Sequence variants of a nanobody against the YjbR protein

Target, the YjbR protein from Actinomycetes: MAVGSEGFFSLVRRLAEVKRLDRREYSAFEVRGVKFAYHWPRTETVGLKQLLSEQLALVAERPDVFEPQYAIAGFGWVVVRLDGVEADELAELLYEAWRLSAPEQLVEQEPDWASAPPVLG

Starting nanobody, numbered sequentially rather than by an antibody scheme: EVQLVESGGGLVQPGRSLTLSCAASGSLFSTVPYGWYRQAPGKQRELVAAIGFDKTKYADSVKGRFTISRDNAKNSIYLQMNSLRPEDTALYYCARYNLMLGKPTYWGQGTQVTVSS

The predicted pose of the binder on its target:
Amino acid sequence: MAVGSEGFFSLVRRLAEVKRLDRREYSAFEVRGVKFAYHWPRTETVGLKQLLSEQLALVAERPDVFEPQYAIAGFGWVVVRLDGVEADELAELLYEAWRLSAPEQLVEQEPDWASAPPVLG
Amino acid sequence: EVQLVESGGGLVQPGRSLTLSCAASGSLFSTVPYGWYRQAPGKQRELVAAIGFDKTKYADSVKGRFTISRDNAKNSIYLQMNSLRPEDTALYYCARYNLMLGKPTYWGQGTQVTVSS
């Protein structure tokens, strides 16, 4: 199912040390003072930091879901229509945005997925 | 959209080698972890090998015999299986791990490996 704004917020709450900053038309999300995501409730879109190569690939593959916002210092911000992505995909993109912005020490504190394989139902 | 397609399975004799391949599509290939899992009849699916950013992990039963690798240019993950044993007989799955959700969220259909005389 497509993700709504509450689905996005649910995912953001899983990320360490995220501060939400509310403004009239949008919310910004930052980790240790570095912004990595924006949310526009009126249009149900989010802006996510990505590597420039990933921004270009996302936009090229699905231009009706992903829009380039701008690029700086090797990063390419992408605007994502929440009604065009699944929760699994948004989770991957959101985690990458946070990882690119968080200090390495904080990223290394996240659980090592390779040492705790999931139990399948 | 993420799709995973395994290949390279087959019937082999004990002691021989086999290479499994997983062709992956979708974004973020080089930044997300992948793994090989296997399921033998009547058993639970188990992790065989996993590859992340700079880490690999192996089940104890395959350590020293199996090697996982990835080729970012070909968007492919490989499992080199050496010194195969009958106990390695299983359906082998490629999986893509979701770091935020803490579990694999994309699976291939599997490729059968059968090790017997």
């Amino acid at each position: 199912m497509a993700v709504g704004s509450e689905g996005f917020f649910s995912l953001v709450r899983r990320l360490a040390e995220v501060k939400r900053l509310d403004r009239r038309e949008y919310s910004a999300f930052e980790v240790r003072g570095v912004k990595f995501a924006y949310h526009w409730p009126r249009t149900e879109t989010v802006g996510l930091k990505q590597l420039l190569s990933e921004q270009l690939a996302l936009v090229a593959e699905r231009p009706d879901v992903f829009e380039p916002q701008y690029a700086i210092a090797g990063f390419g911000w992408v605007v994502v229509r929440l009604d065009g992505v699944e929760a699994d995909e948004l989770a991957e993109l959101l985690y990458e945005a946070w990882r690119l912005s968080a200090p390495e020490q904080l990223v290394e504190q996240e659980p090592d997925w390779a040492s705790a394989p999931p139990v399948l139902g | 959209e993420v799709q995973l397609v395994e290949s390279g399975g087959g019937l082999v004799q004990p002691g021989r080698s086999l290479t499994l391949s997983c062709a992956a599509s979708g974004s973020l290939f080089s930044t997300v972890p992948y793994g090989w899992y296997r399921q033998a009849p009547g058993k639970q699916r188990e992790l065989v090998a996993a590859i992340g950013f700079d880490k690999t992990k192996y089940a104890d039963s395959v350590k020293g015999r199996f090697t996982i690798s990835r080729d970012n240019a070909k968007n492919s993950i490989y499992l080199q299986m050496n010194s195969l044993r009958p106990e390695d007989t299983a359906l082998y799955y490629c999986a893509r791990y979701n770091l935020m959700l803490g579990k694999p969220t994309y699976w291939g259909q599997g490729t059968q490996v059968t090790v017997s005389s």

All structures and outcomes below were predicted computationally, and none has been tested by experiment.

The first candidate introduced L28N into CDR1, and predicted affinity was about the same as for the starting design, which remained the template. N28 kept the backbone hydrogen bond to target E54 and the contacts with E54 and E96, but no longer lay against E92 and L93. That part of the leucine's packing appeared dispensable.

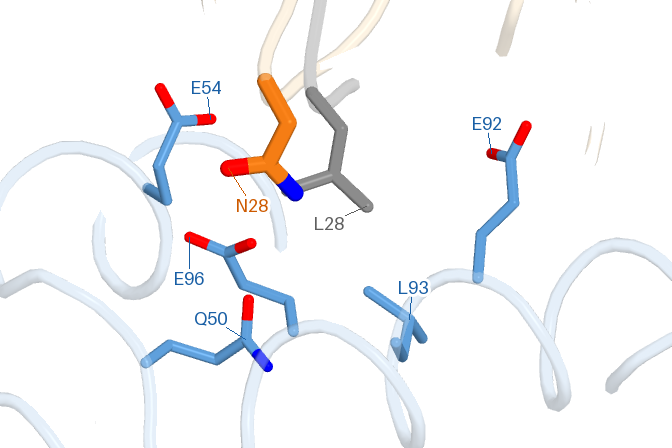
L28N beside target E54, E92, L93 and E96, with the old side chain gray, the new one orange and target residues blue. These views use one predicted model apiece and draw its polar contacts as dashes; the text counts only contacts that most of the models share.

With Y97E and N98D in CDR3, the predicted effect was strongly negative. In the template, Y97 rested on target W113 and N98 hydrogen-bonded to the backbone of target D88. The candidate could not be placed reliably, but two new carboxylates were plausibly ill-suited to an already acidic surface.

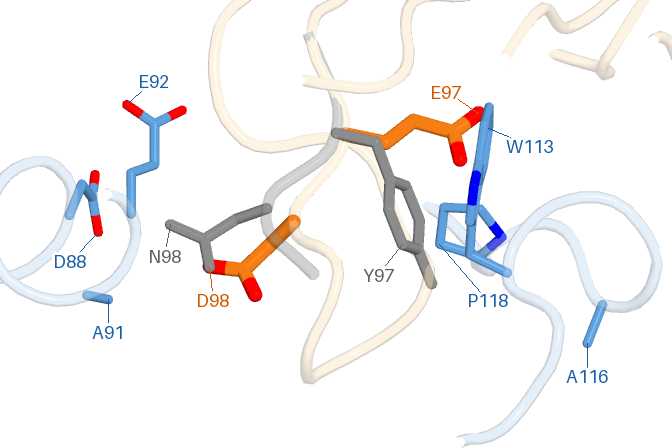
Y97E and N98D laid onto the template's pose, near target D88, E92 and W113.

V32N, in CDR1, left predicted affinity essentially unchanged and was not retained. Valine and asparagine both merely grazed target E92, suggesting that this side chain contributed little.

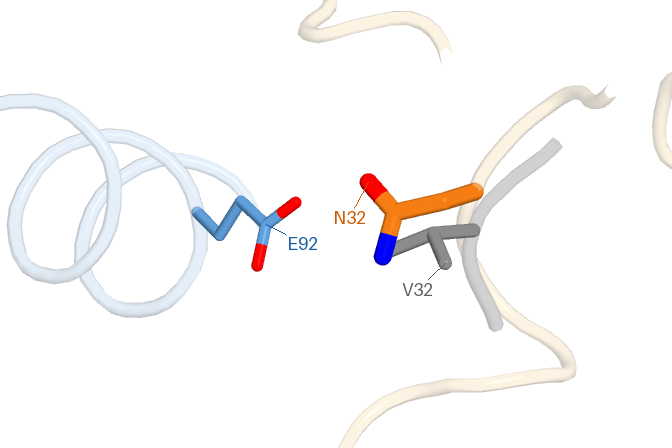
V32N next to target E92.

Predicted affinity decreased with the CDR1 edit P33T. The proline had packed against target W113, and no dependable pose emerged for the threonine variant. The rigid ring may both shape the loop and complement the flat indole.

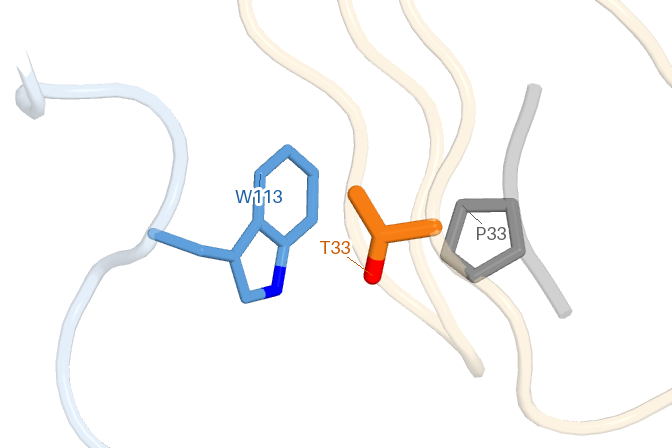
P33T beside target W113.

The CDR3 edit M100L gave much higher predicted affinity, and this candidate became the template. Both side chains occupied the largely hydrophobic pocket formed by target L11, R14, L15, A91, L94 and Y95. The unchanged contacts did not explain the gain, although the branched, less flexible leucine may fit more snugly.

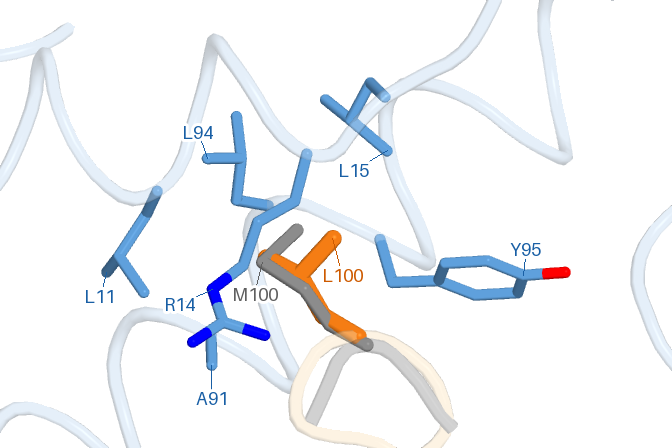
M100L among target L11, R14, L15, A91, L94 and Y95.

A candidate combining F53L in CDR2 with L99Y and T105V in CDR3 was far inferior by the score. L53 gave up the phenylalanine's contact with target R99, while Y99 and V105 stayed on target Y95 and D88, respectively. Binder L28 lost its hydrogen bond to target E54, and L100 its contact with target Y95. The larger tyrosine may have crowded its neighbor, but no edit was isolated.

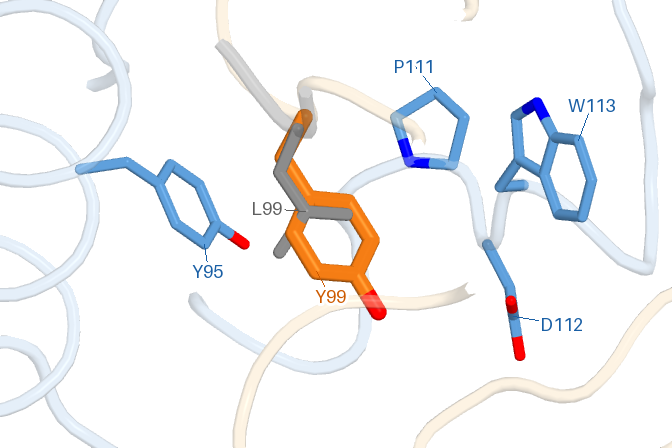
L99Y near target Y95, P111, D112 and W113.

When G52R and F53L were made together in CDR2, the modelled interface improved, and both were carried forward. Glycine had made no lasting contact, whereas R52 packed on target W113 and formed a salt bridge with E110. The pose shifted, bringing binder L47 onto target A114 and binder K57 into a salt bridge with target D112. These gains presumably outweighed the loss of F53's contact with target R99.

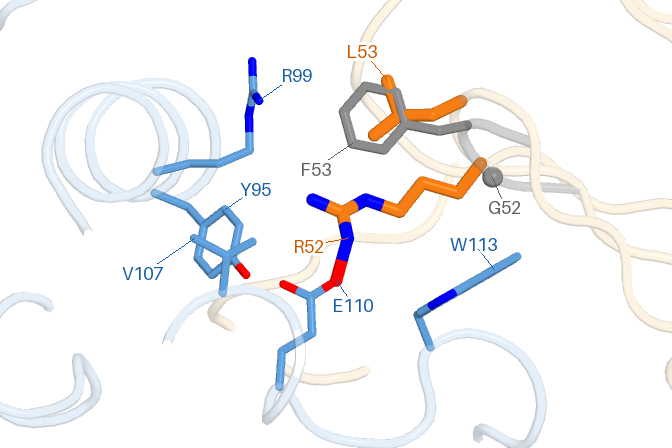
G52R and F53L near target R99, E110 and W113.

R52K in CDR2 with K103R in CDR3 had a neutral predicted effect, so the template stood. K52 reproduced the arginine's contacts with target E110 and W113, as expected of another long cation, and R103 only brushed target D88. Binder Y97 gained a hydrogen bond to the target D112 backbone, perhaps offset by binder E1 and T31 parting from target E61 and E96.

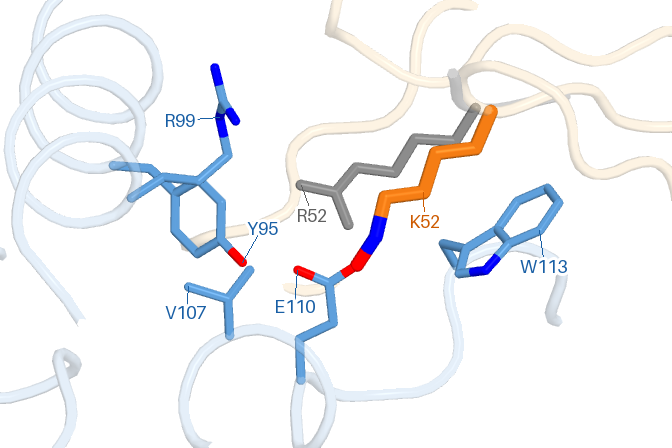
R52K beside target E110 and W113.

For R96N, at the base of CDR3, predicted affinity was lower. The salt bridge to target E92 became a hydrogen bond, and binder E1 and L28 lost their backbone hydrogen bonds to target E61 and E54, although K55 reached target W113. The glutamate at target position 92 seemed to prefer a long, charged partner.

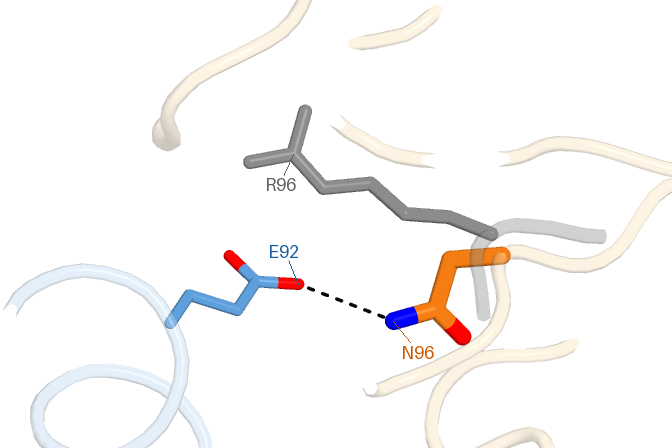
R96N facing target E92.

S27K in CDR1, together with L100V and K103E in CDR3, decreased predicted affinity sharply. In the template, S27 had only skimmed target E54 and L58, K103 had no consistent partner, and L100 filled the hydrophobic pocket. The shorter valine might underfill that pocket, but the new pose was too uncertain to show it.

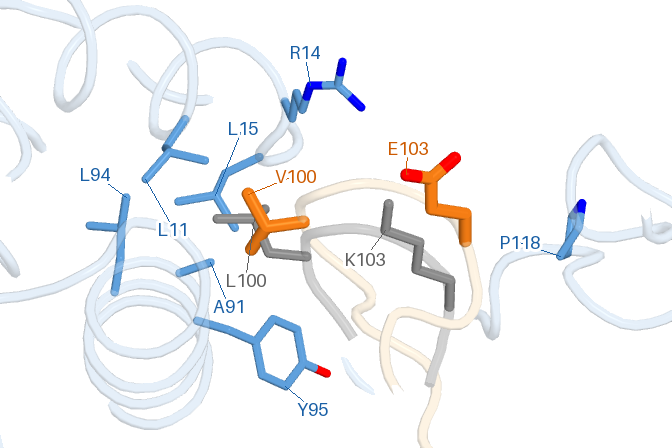
L100V and K103E with target L11, L15, L94, Y95 and P118.

The modelled interface deteriorated markedly with L28G in CDR1 and L99M in CDR3. M99 preserved the packing on target Y95 and W113, but G28 lost hold of target E54, E92, L93 and E96. Since asparagine had been tolerated, position 28 may need a side chain to steady the loop, though the methionine could also have contributed.

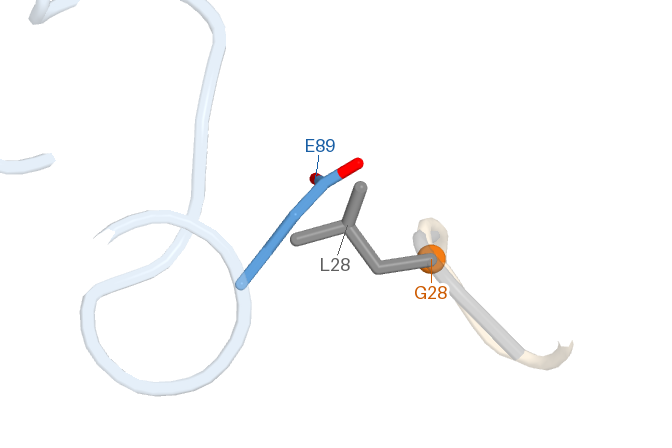
L28G with target E89, the old binder laid onto the new pose.

Next came L28F in CDR1 with Y97R and G102A in CDR3, and predicted affinity was much lower. F28 added target Q50 to its contacts but lost the hydrogen bond to E54. R97 exchanged aromatic packing on target W113 for a hydrogen bond to its backbone, and A102, like the glycine, had no regular partner. Binder E1, K57 and L100 also parted from target E61, D112 and Y95, respectively, losses too widespread to assign to one edit.

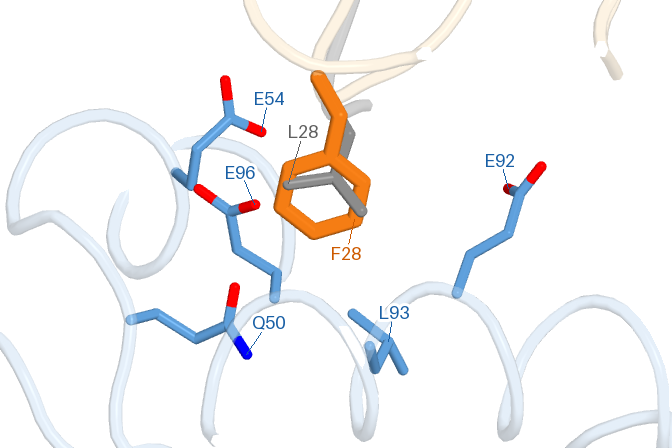
L28F among target Q50, E54, E92, L93 and E96.

The candidate bearing R52Y and L53F in CDR2 and K103R in CDR3 was superior by the score and replaced the template. Y52 packed on target W113 without the salt bridge to E110, which was therefore apparently not essential. F53 lightly touched target R99, as R103 did target D88 and S115. Binder L47 left target A114, but K55 met target W113, and Y97 gained contact with target S115 and a hydrogen bond to the D112 backbone. Fuller enclosure of the tryptophan may explain the joint benefit.

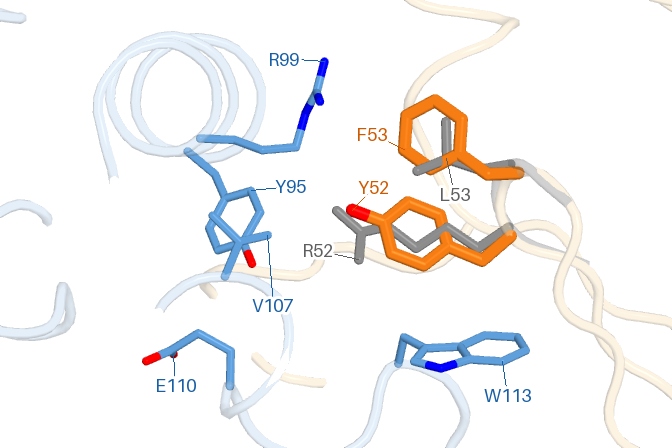
R52Y and L53F near target R99, E110 and W113.

Pairing P33S in CDR1 with L101D in CDR3 had a large negative predicted effect. P33 had lain on target W113, and L101 on target R14, D88 and A91, but the candidate yielded no trustworthy pose. Losing the proline had been unfavorable before, and an aspartate near target D88 might have added repulsion.

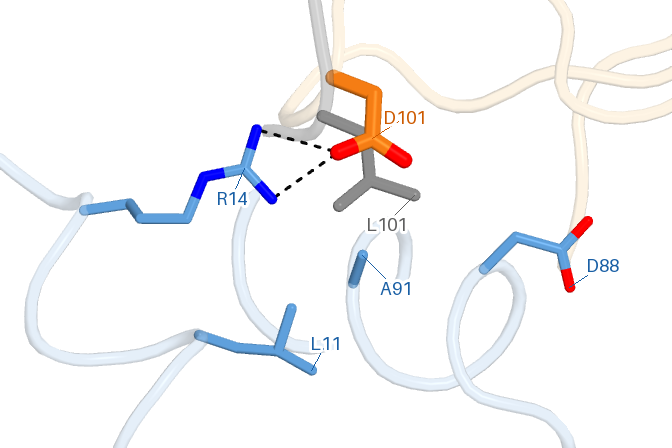
L101D near target L11, R14, D88 and A91.

After K55R in CDR2 and L99Y in CDR3, predicted affinity decreased greatly. R55 stayed on target W113, Y99 reached target E110 as well as Y95 and W113, and L47 regained target A114. However, binder Y97 lost target A114 and S115, and L100 lost target Y95. That last loss occurred in both L99Y candidates, suggesting that the bulky ring disturbed the adjacent pocket.

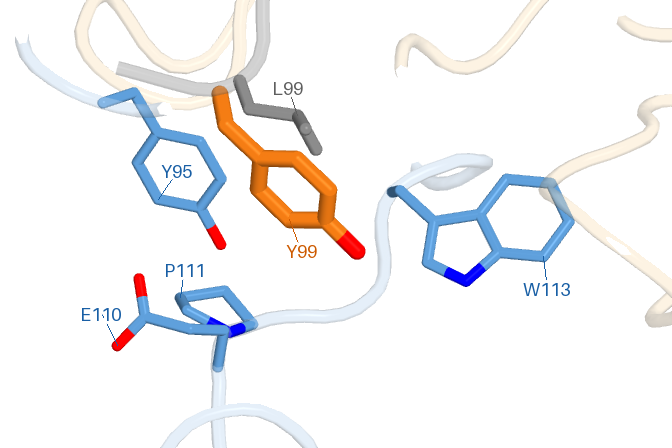
L99Y with target Y95, E110, P111 and W113.

P33Y in CDR1, with R103Y and T105N in CDR3, proved far inferior by the score. Y33 and N105 remained on target W113 and D88, respectively, and Y103 packed on target A116 and P117. The pose moved, and despite new contacts from binder L47 and L99, L28 lost its hydrogen bond to target E54 and its packing on E92 and E96. The added bulk may have levered CDR1 away.

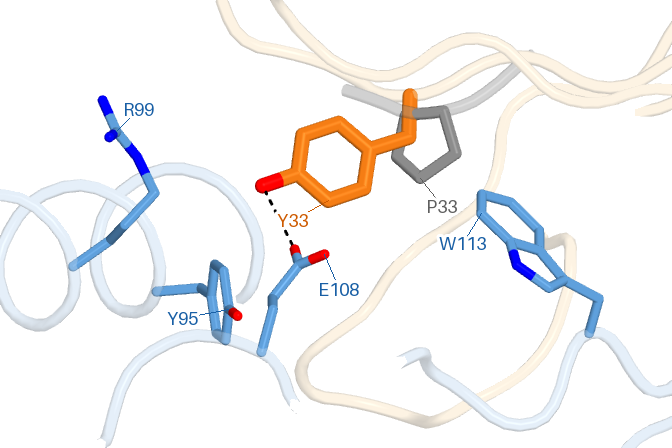
P33Y near target Y95, R99, E108 and W113.

With Y52V in CDR2 and R103Q and T105V in CDR3, the modelled interface deteriorated substantially. V52 and V105 still met target W113 and D88, respectively, and Q103 grazed target P118. Binder L47 gained target A114 and Y106 hydrogen-bonded to target D88, but K55 lost target W113 and Y97 lost target A114 and S115. Valine may have been too small to support the packing around the tryptophan, although the other edits could share responsibility.

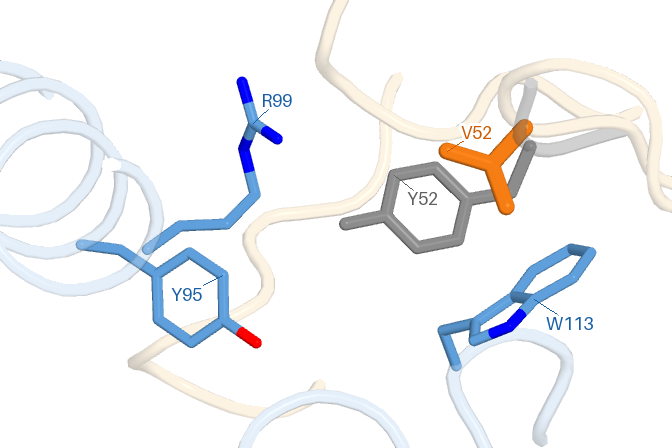
Y52V beside target Y95, R99 and W113.

The best design overall differed from the start by G52Y, M100L and K103R. Its predicted affinity was much higher, and its interface was modelled with confidence.

Final sequence: EVQLVESGGGLVQPGRSLTLSCAASGSLFSTVPYGWYRQAPGKQRELVAAIYFDKTKYADSVKGRFTISRDNAKNSIYLQMNSLRPEDTALYYCARYNLLLGRPTYWGQGTQVTVSS

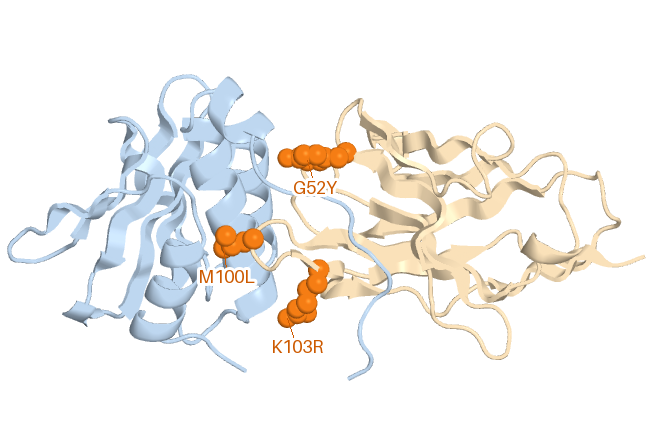
The final complex, with the target pale blue, the binder pale orange and side chains that differ from the start as orange spheres.

The predictions favored leucine at binder position 100, in the pocket lined by target L11, L15, A91, L94 and Y95, flanked by leucines at 99 and 101. They also favored surrounding target W113 with binder P33, Y97 and a large side chain at 52, tyrosine in the best design. Binder R96 and K57 supplied positive charges for target E92 and D112, while a medium-sized residue at 28, leucine or asparagine, preserved the backbone hydrogen bond to target E54. The clearest edits to avoid were P33T and R96N, each unfavorable alone. On the less direct evidence of combined edits, the predictions also disfavored tyrosine at binder position 99, valine at 52 or 100, glycine or phenylalanine at 28, and acidic residues in CDR3.